The target is a DUF6881 domain-containing protein: MSSYIYSKWHNSPENYPVEFYSELNNDRFETRKVEIFKDGSLGFASQKASSKTTKLGIAAVPPLNEIANQAEFDIKTITPQQFEAKWKEATEK

The starting binder is this nanobody, numbered sequentially along its chain: QLQLVESGGGLVQAGGSMRLSCAASRNTIDLFMGWHRQAPGKQRELVAKIIDGIADYADSVKGRFTISRDNTKNTVYLQMNSLKVEDTAVYYCAAIDAEVFRLYWGQGTQVTVSS

A model of the two together, with the target as the first chain:
Amino acid sequence: MSSYIYSKWHNSPENYPVEFYSELNNDRFETRKVEIFKDGSLGFASQKASSKTTKLGIAAVPPLNEIANQAEFDIKTITPQQFEAKWKEATEK
Amino acid sequence: QLQLVESGGGLVQAGGSMRLSCAASRNTIDLFMGWHRQAPGKQRELVAKIIDGIADYADSVKGRFTISRDNTKNTVYLQMNSLKVEDTAVYYCAAIDAEVFRLYWGQGTQVTVSS
């Protein structure tokens, strides 16, 4: 069963994402990801395809209670529908 | 797990220079490294950050402070020149692992600039 999270990175560097939409497997490794950059452009990644600069992470994402309340990141769970909407936006022209 | 240990702080006269060091317990080449400071009664603020050799600075320190990295020593430096009394603060090394959304802090080192 997949879980879905949204992350916002405060003060991200100029060429790095400001927001992330992530699909995680039961072991909390990324299976799909959408990145939003400061100019509003989108990157995506999955095991089958990815945009030029976006790739799946190789480390498991910690449970939210371990990474909540950090000044640099706002992180929350989201619905599969919220993830799929952003995924379609990133992967469709 | 990442551990960060700052050193090099102390007392310095206004107009002087000081170099802070931040030793990391492992390679930091893929991490976003930075220096923050917290003056008495103030909130912690970003001073400088570095990734892939590209540095960025708070306006209050531009032209006076330089962040650099030595990957062979897993160490990040902050060279502080033309120090002012308002630079007095505890300086913290920070690392961000954006892949797992983690922020790591060192213990802090005190910098005191006397007039």

All structures and binding effects here come from computation, not measurement.

## Trial 1: D56->E

Q: Can I order the binder mutation D56->E without worrying about losing binding?

A: Yes, predicted binding holds steady. Neither aspartate nor the longer glutamate makes lasting contact with the target from this CDR2 position. The starting design remains the baseline, the best design so far.

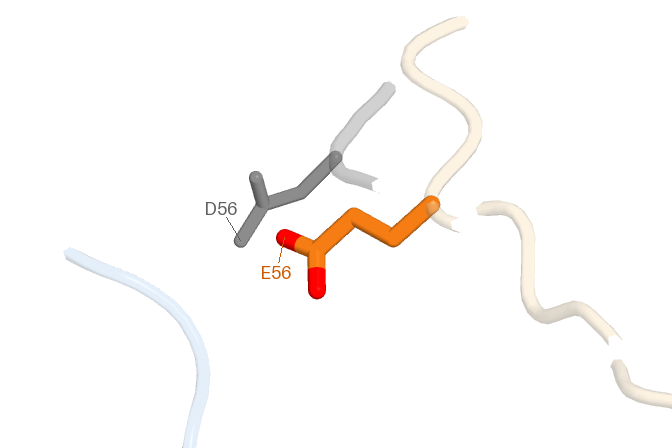
D56->E has no target residue close enough to draw; close-ups show the old side chain in gray, the new in orange and target residues in blue. Dashes in these pictures mark polar contacts in a single prediction; the description keeps to bonds found in a majority of the models.

## Trial 2: E99->M

Q: Does E99->M reduce how well the binder holds onto the target?

A: Yes, the predicted hold is reduced, so E99 stays. This CDR3 glutamate rests against the target's G57, while the methionine variant has no reliable pose. The target's K33 and K55 lie nearby, so losing the negative charge may matter.

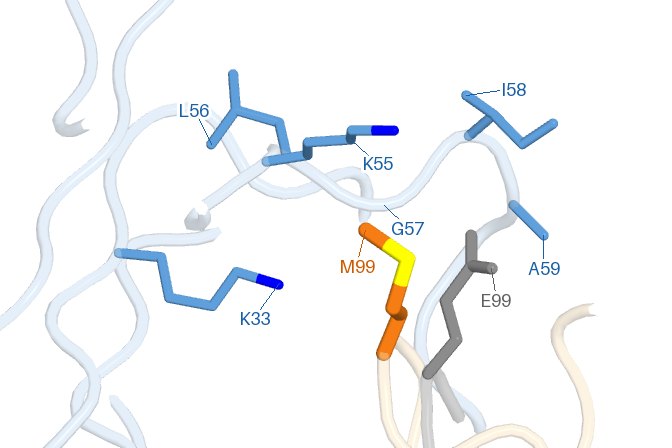
E99->M with the target's K33, K55, G57 and A59.

## Trial 3: E99->F

Q: True or false: E99->F strengthens binding to the target.

A: False; predicted binding gets weaker, and the baseline stands. With a ring replacing the glutamate beside the target's G57, the binder again cannot be placed with confidence. Two hydrophobic replacements now suggest that this spot prefers a polar or acidic group.

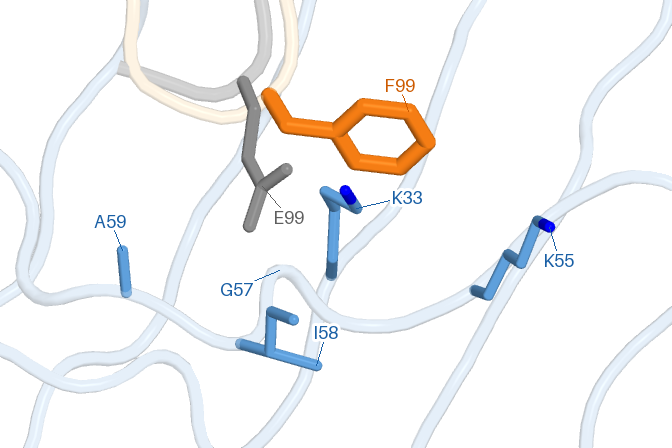
E99->F beside the target's K33, K55, G57 and I58.

## Trial 4: F101->Y

Q: Is F101->Y bad news for binding?

A: Yes, it's predicted to be bad news, and F101 is kept. This CDR3 ring sits in a mostly hydrophobic pocket formed by the target's S7, F20, V61, I67, F73 and I75, and its backbone hydrogen-bonds to the target's Q70. Tyrosine gives no dependable pose, perhaps because its hydroxyl is crowded or costly to bury.

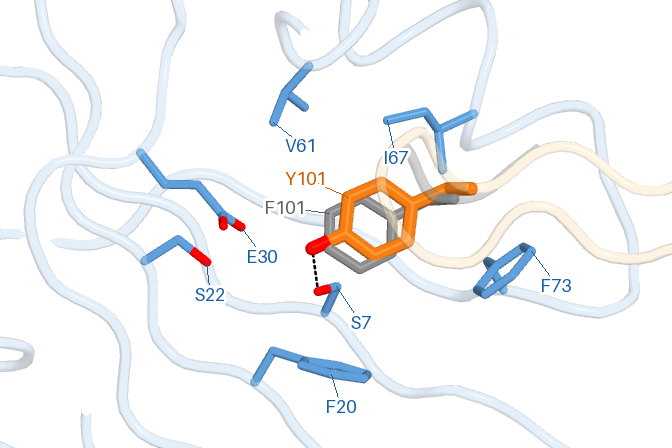
F101->Y among the target's S7, F20, V61, I67 and F73.

## Trial 5: V100->I and L103->A

Q: Can I order V100->I with L103->A without risking binding?

A: Yes, binding is expected to improve, and the pair becomes the baseline. Both CDR3 positions keep their partners: I100 lies against the target's A59 and P62, and A103 retains the backbone hydrogen bond to its Q70, which needs no long side chain.

Elsewhere, the binder's framework residue L46 meets the target's N11, and F101 trades the target's I67 for I5. Isoleucine's extra carbon may cover its patch better, but neither mutation can be credited alone.

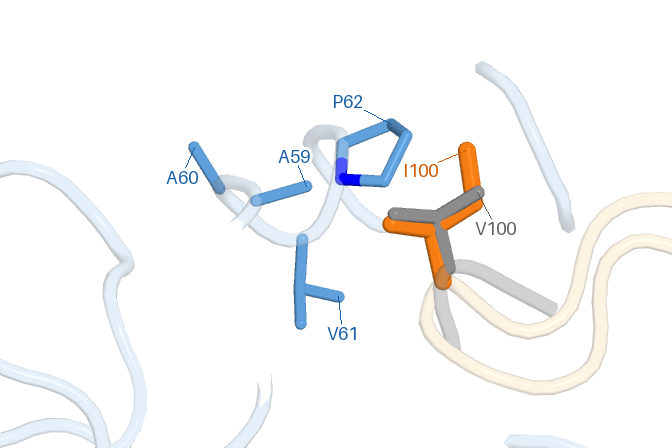
V100->I with the target's A59, A60, V61 and P62.

## Trial 6: F101->L and A103->T

Q: Do F101->L and A103->T loosen the binder's hold?

A: Yes, the modelled hold is greatly reduced, and both are dropped. The baseline fills the pocket and bonds to the target's Q70 from both positions, whereas this variant has no trustworthy pose. Leucine may underfill the space of the ring, though threonine could share the blame.

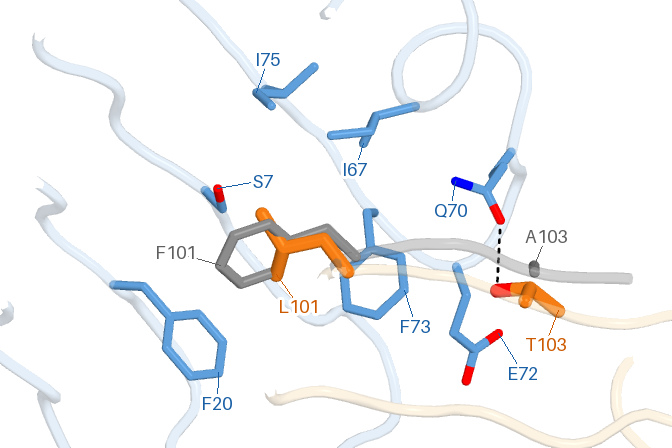
F101->L and A103->T with the target's F20, Q70, E72 and F73.

## Trial 7: F101->N

Q: True or false: F101->N improves binding.

A: False; computed binding gets far weaker, so F101 stays. Asparagine hydrogen-bonds to the target's S7 and still touches F20 and F73, but loses I5, V61, I75 and the backbone bond to Q70. The binder's E99 and R102 also lose contacts. A small polar group apparently cannot replace a buried ring, even when it finds a partner.

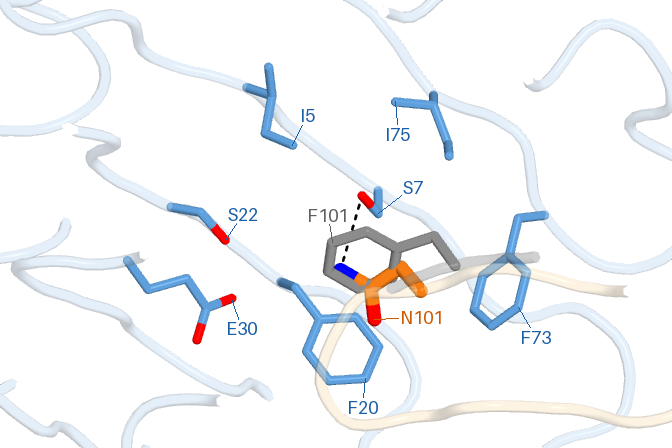
F101->N among the target's I5, S7, F20, F73 and I75.

## Trial 8: D52->I

Q: May I ask whether D52->I is bad news for binding?

A: No, the prediction is neither good nor bad, and the baseline keeps D52. Either side chain only grazes the target's Y16 from CDR2, which may explain the tolerance. Elsewhere the binder gains contact with the target's E72 and loses contacts with N11 and G57.

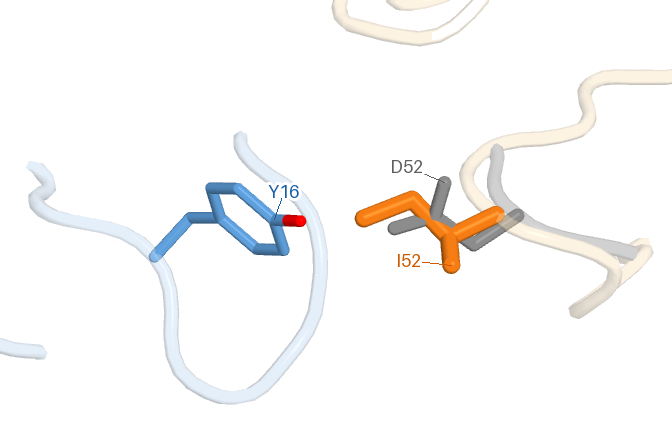
D52->I next to the target's Y16.

## Trial 9: E99->W and F101->S

Q: Can I order E99->W with F101->S and expect to keep binding?

A: No, predicted binding drops sharply, and neither is kept. In the baseline, E99 touches the target's G57 and hydrogen-bonds to the backbone of I58 and A59. Tryptophan cannot accept those bonds, and serine is probably too small for the F101 pocket. No convincing pose emerges, and the two effects cannot be separated.

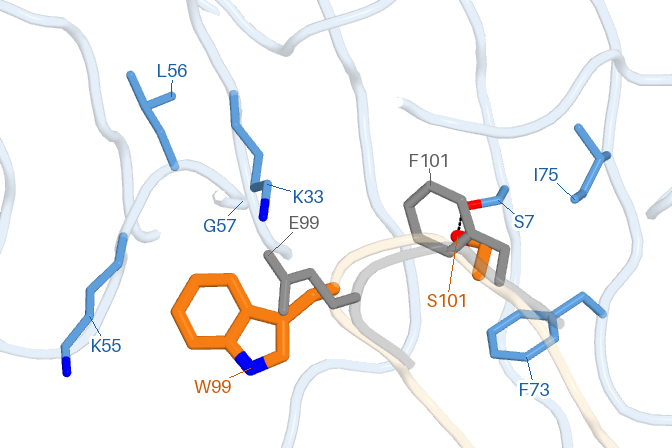
E99->W and F101->S with the target's S7, K55, G57, F73 and I75.

## Trial 10: E99->M and R102->Y

Q: Does pairing E99->M with R102->Y weaken the hold on the target?

A: Yes, the computed hold weakens, so the baseline stands. Methionine loses the glutamate's contacts. Further along CDR3, R102 lies against the target's P62 and I67 and forms a salt bridge with E66; tyrosine instead engages the target's Q70, E72 and F73. The binder's I100 also leaves the target's P62. Since E99->M hurts alone in trial 2, tyrosine's share is unclear.

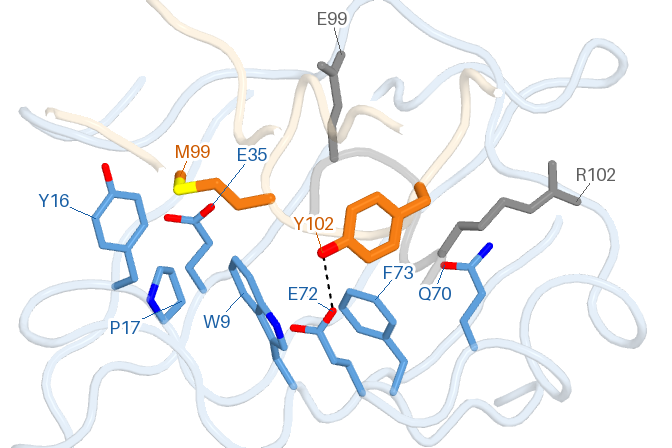
E99->M and R102->Y with the target's W9, Y16, Q70, E72 and F73.

## Trial 11: D56->E

Q: True or false: D56->E strengthens binding on the current baseline.

A: True, predicted binding improves, and E56 joins the baseline. Where aspartate has no stable contact, glutamate reaches the target's P13 and hydrogen-bonds to the backbone of E14, plausibly thanks to its extra carbon. The same mutation is neutral in trial 1, so background seems to matter, though the contacts don't show how the CDR3 changes enable it.

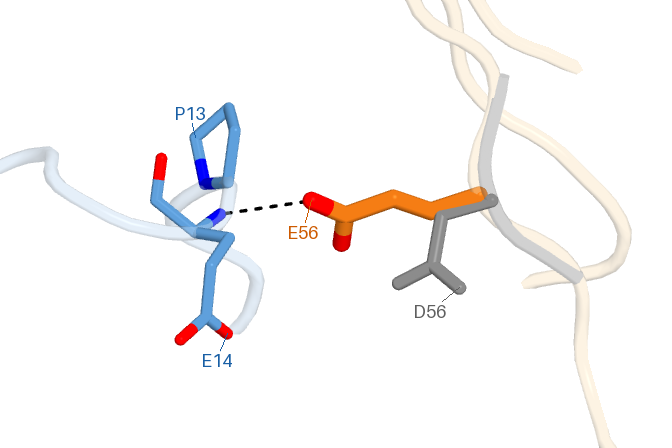
D56->E beside the target's P13 and E14.

## Trial 12: I96->L

Q: Is I96->L bad news for the binder?

A: Yes, it's bad news for predicted binding, and I96 stays. Both isomers touch the target's W9, E72 and F73 from CDR3. Other binder residues gain contacts with E72 and lose them with the target's N11 and P13. Different branching may nudge the binder, but the local contacts don't explain the drop.

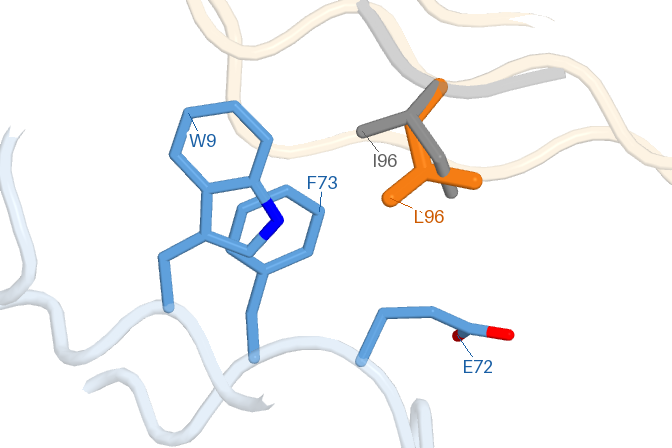
I96->L with the target's W9, E72 and F73.

## Trial 13: I96->P and I100->V

Q: Can I order I96->P with I100->V without losing binding?

A: No, binding is predicted to drop, so both isoleucines remain. Each position keeps its partners, and the binder even adds contacts with the target's E72 and F73. However, F101 loses its backbone bond to the target's Q70, and K49 leaves the target's P13. Proline may distort CDR3, although the return to valine could also contribute.

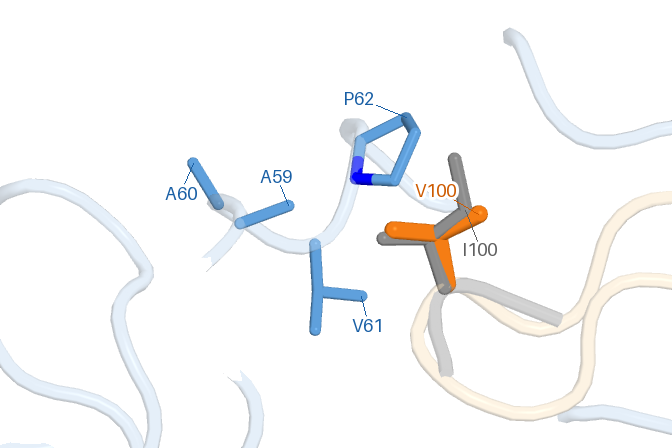
I100->V beside the target's A59, A60, V61 and P62.

## Trial 14: A98->L and A103->Y

Q: Do A98->L and A103->Y reduce the binder's grip?

A: No, the predicted grip is about the same, and the baseline keeps both alanines. L98 extends from the target's W9 to F20 and F73. Y103 keeps the backbone bond to the target's Q70, hydrogen-bonds to W9 and touches E72 and F73. Meanwhile the binder's I96 loses those last two partners, so the larger CDR3 side chains may simply take over surface already covered.

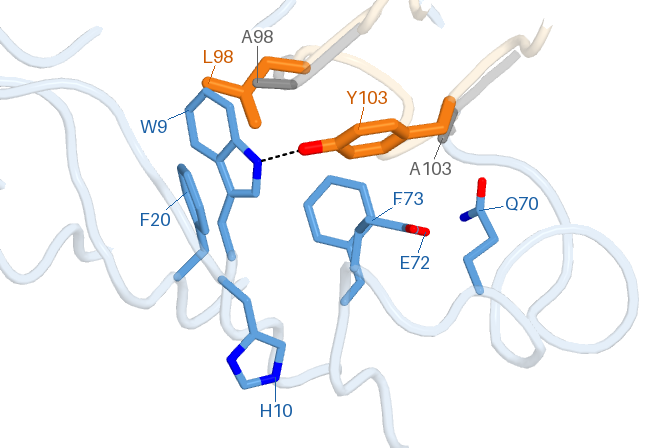
A98->L and A103->Y with the target's W9, F20, Q70, E72 and F73.

## Trial 15: I96->R and I100->M

Q: True or false: I96->R with I100->M tightens binding.

A: False; modelled binding gets weaker, and neither is carried forward. The binder adopts a different pose. R96 keeps only the target's W9, while M100 leaves the target's A59 and P62 for W9, Y16, P17 and F20. Long, flexible side chains may fit the original arrangement less well than compact, branched ones.

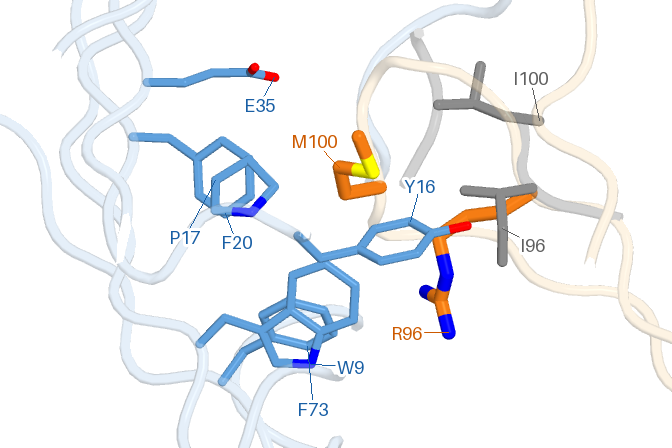
I96->R and I100->M near the target's W9, Y16, P17 and F20, with the old binder laid onto the new pose.

## Trial 16: F32->N and F101->T

Q: Are F32->N and F101->T bad news for binding?

A: Yes, the prediction is very bad news, and both rings stay. F32 in CDR1 normally covers the target's W9, P13 and Y16, while F101 fills the pocket. With small polar residues at both, the pose is uncertain. Losing F101 could be enough to explain this, so the importance of F32 remains open.

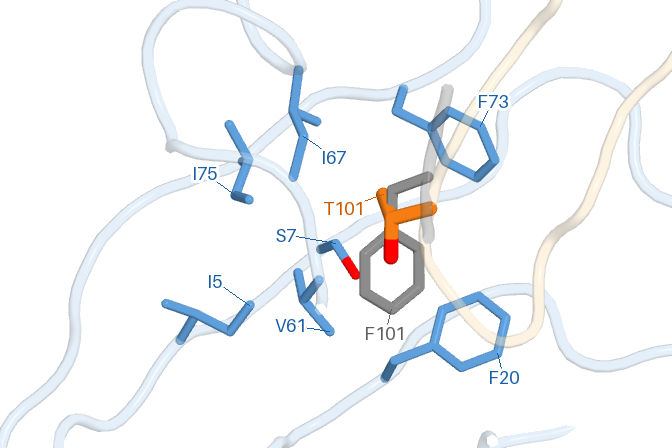
F101->T among the target's I5, F20, V61, F73 and I75.

## Trial 17: E56->I

Q: Can I order E56->I without worrying about binding?

A: No, binding is expected to fall steeply, so E56 stays. Isoleucine still touches the target's P13 but cannot hydrogen-bond to the backbone of E14, and the binder's K49 slips off P13. This suggests that glutamate's polar tip matters more than bulk alone.

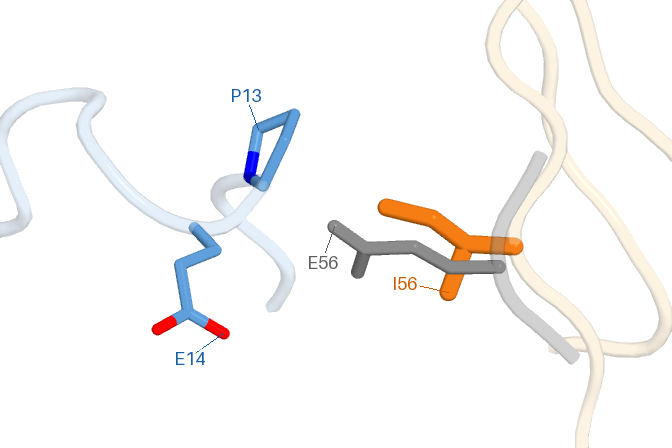
E56->I with the target's P13 and E14.

## Trial 18: R102->L

Q: Does R102->L reduce how well the binder holds on?

A: No, the predicted hold is essentially unaffected, and the baseline keeps R102. Leucine gives up the salt bridge to the target's E66 and the packing against P62 and I67, and only brushes E66, I67, Q70 and F73. Salt bridges exposed to water often add little, which may be the case here.

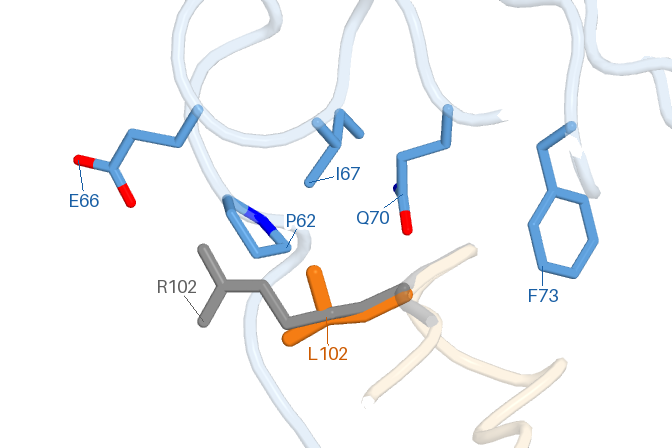
R102->L with the target's P62, E66, I67, Q70 and F73.

## Trial 19: K49->I

Q: True or false: K49->I strengthens binding to the target.

A: True, predicted binding improves greatly, and I49 enters the baseline. This CDR2 position gives up lysine's hydrogen bonds to the backbone of the target's N11 and S12 but stays against P13. The binder's E56 also gains packing with the target's E14. Pulling a charged lysine away from water may cost more than its bonds repay, whereas isoleucine suits a nonpolar proline ring.

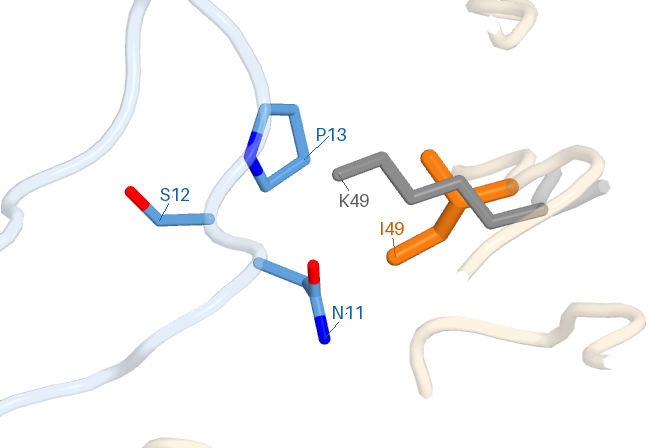
K49->I beside the target's N11, S12 and P13.

## What this target wants

The best design carries K49->I, D56->E, V100->I and L103->A, and is predicted to bind far better than the start, with a confidently modelled interface.

Its sequence is: QLQLVESGGGLVQAGGSMRLSCAASRNTIDLFMGWHRQAPGKQRELVAIIIDGIAEYADSVKGRFTISRDNTKNTVYLQMNSLKVEDTAVYYCAAIDAEIFRAYWGQGTQVTVSS

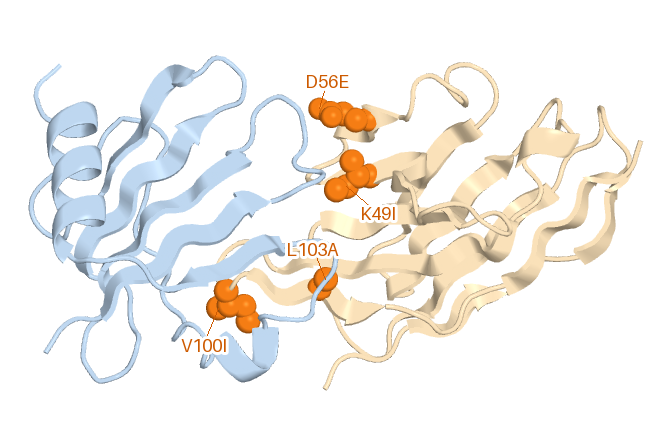
The final complex, with the target pale blue, the binder pale orange and side chains that differ from the start as orange spheres.

The predictions favor a CDR3 anchored by phenylalanine at 101, in the pocket lined by the target's I5, S7, F20, V61, F73 and I75. Every variant that replaces it fares worse, even with tyrosine. Around it they favor isoleucine at 96, against the target's W9, E72 and F73, and glutamate at 99, beside the target's G57. Isoleucine at 100 and alanine at 103 are supported as a pair.

At the target's loop around P13, the predictions favor hydrophobic isoleucine over lysine at binder position 49, and a glutamate at 56 that reaches the backbone of the target's E14. The binder's F32 and I51 cover the target's nearby Y16, though neither is tested alone.

Binder positions 52 and 102 each tolerate a hydrophobic swap, and 98 and 103 together accept more bulk, all without predicted gain. The changes the predictions argue against are smaller or more polar residues at 101, hydrophobic replacements for the glutamates at 56 and 99, and reshaping the side chain at 96.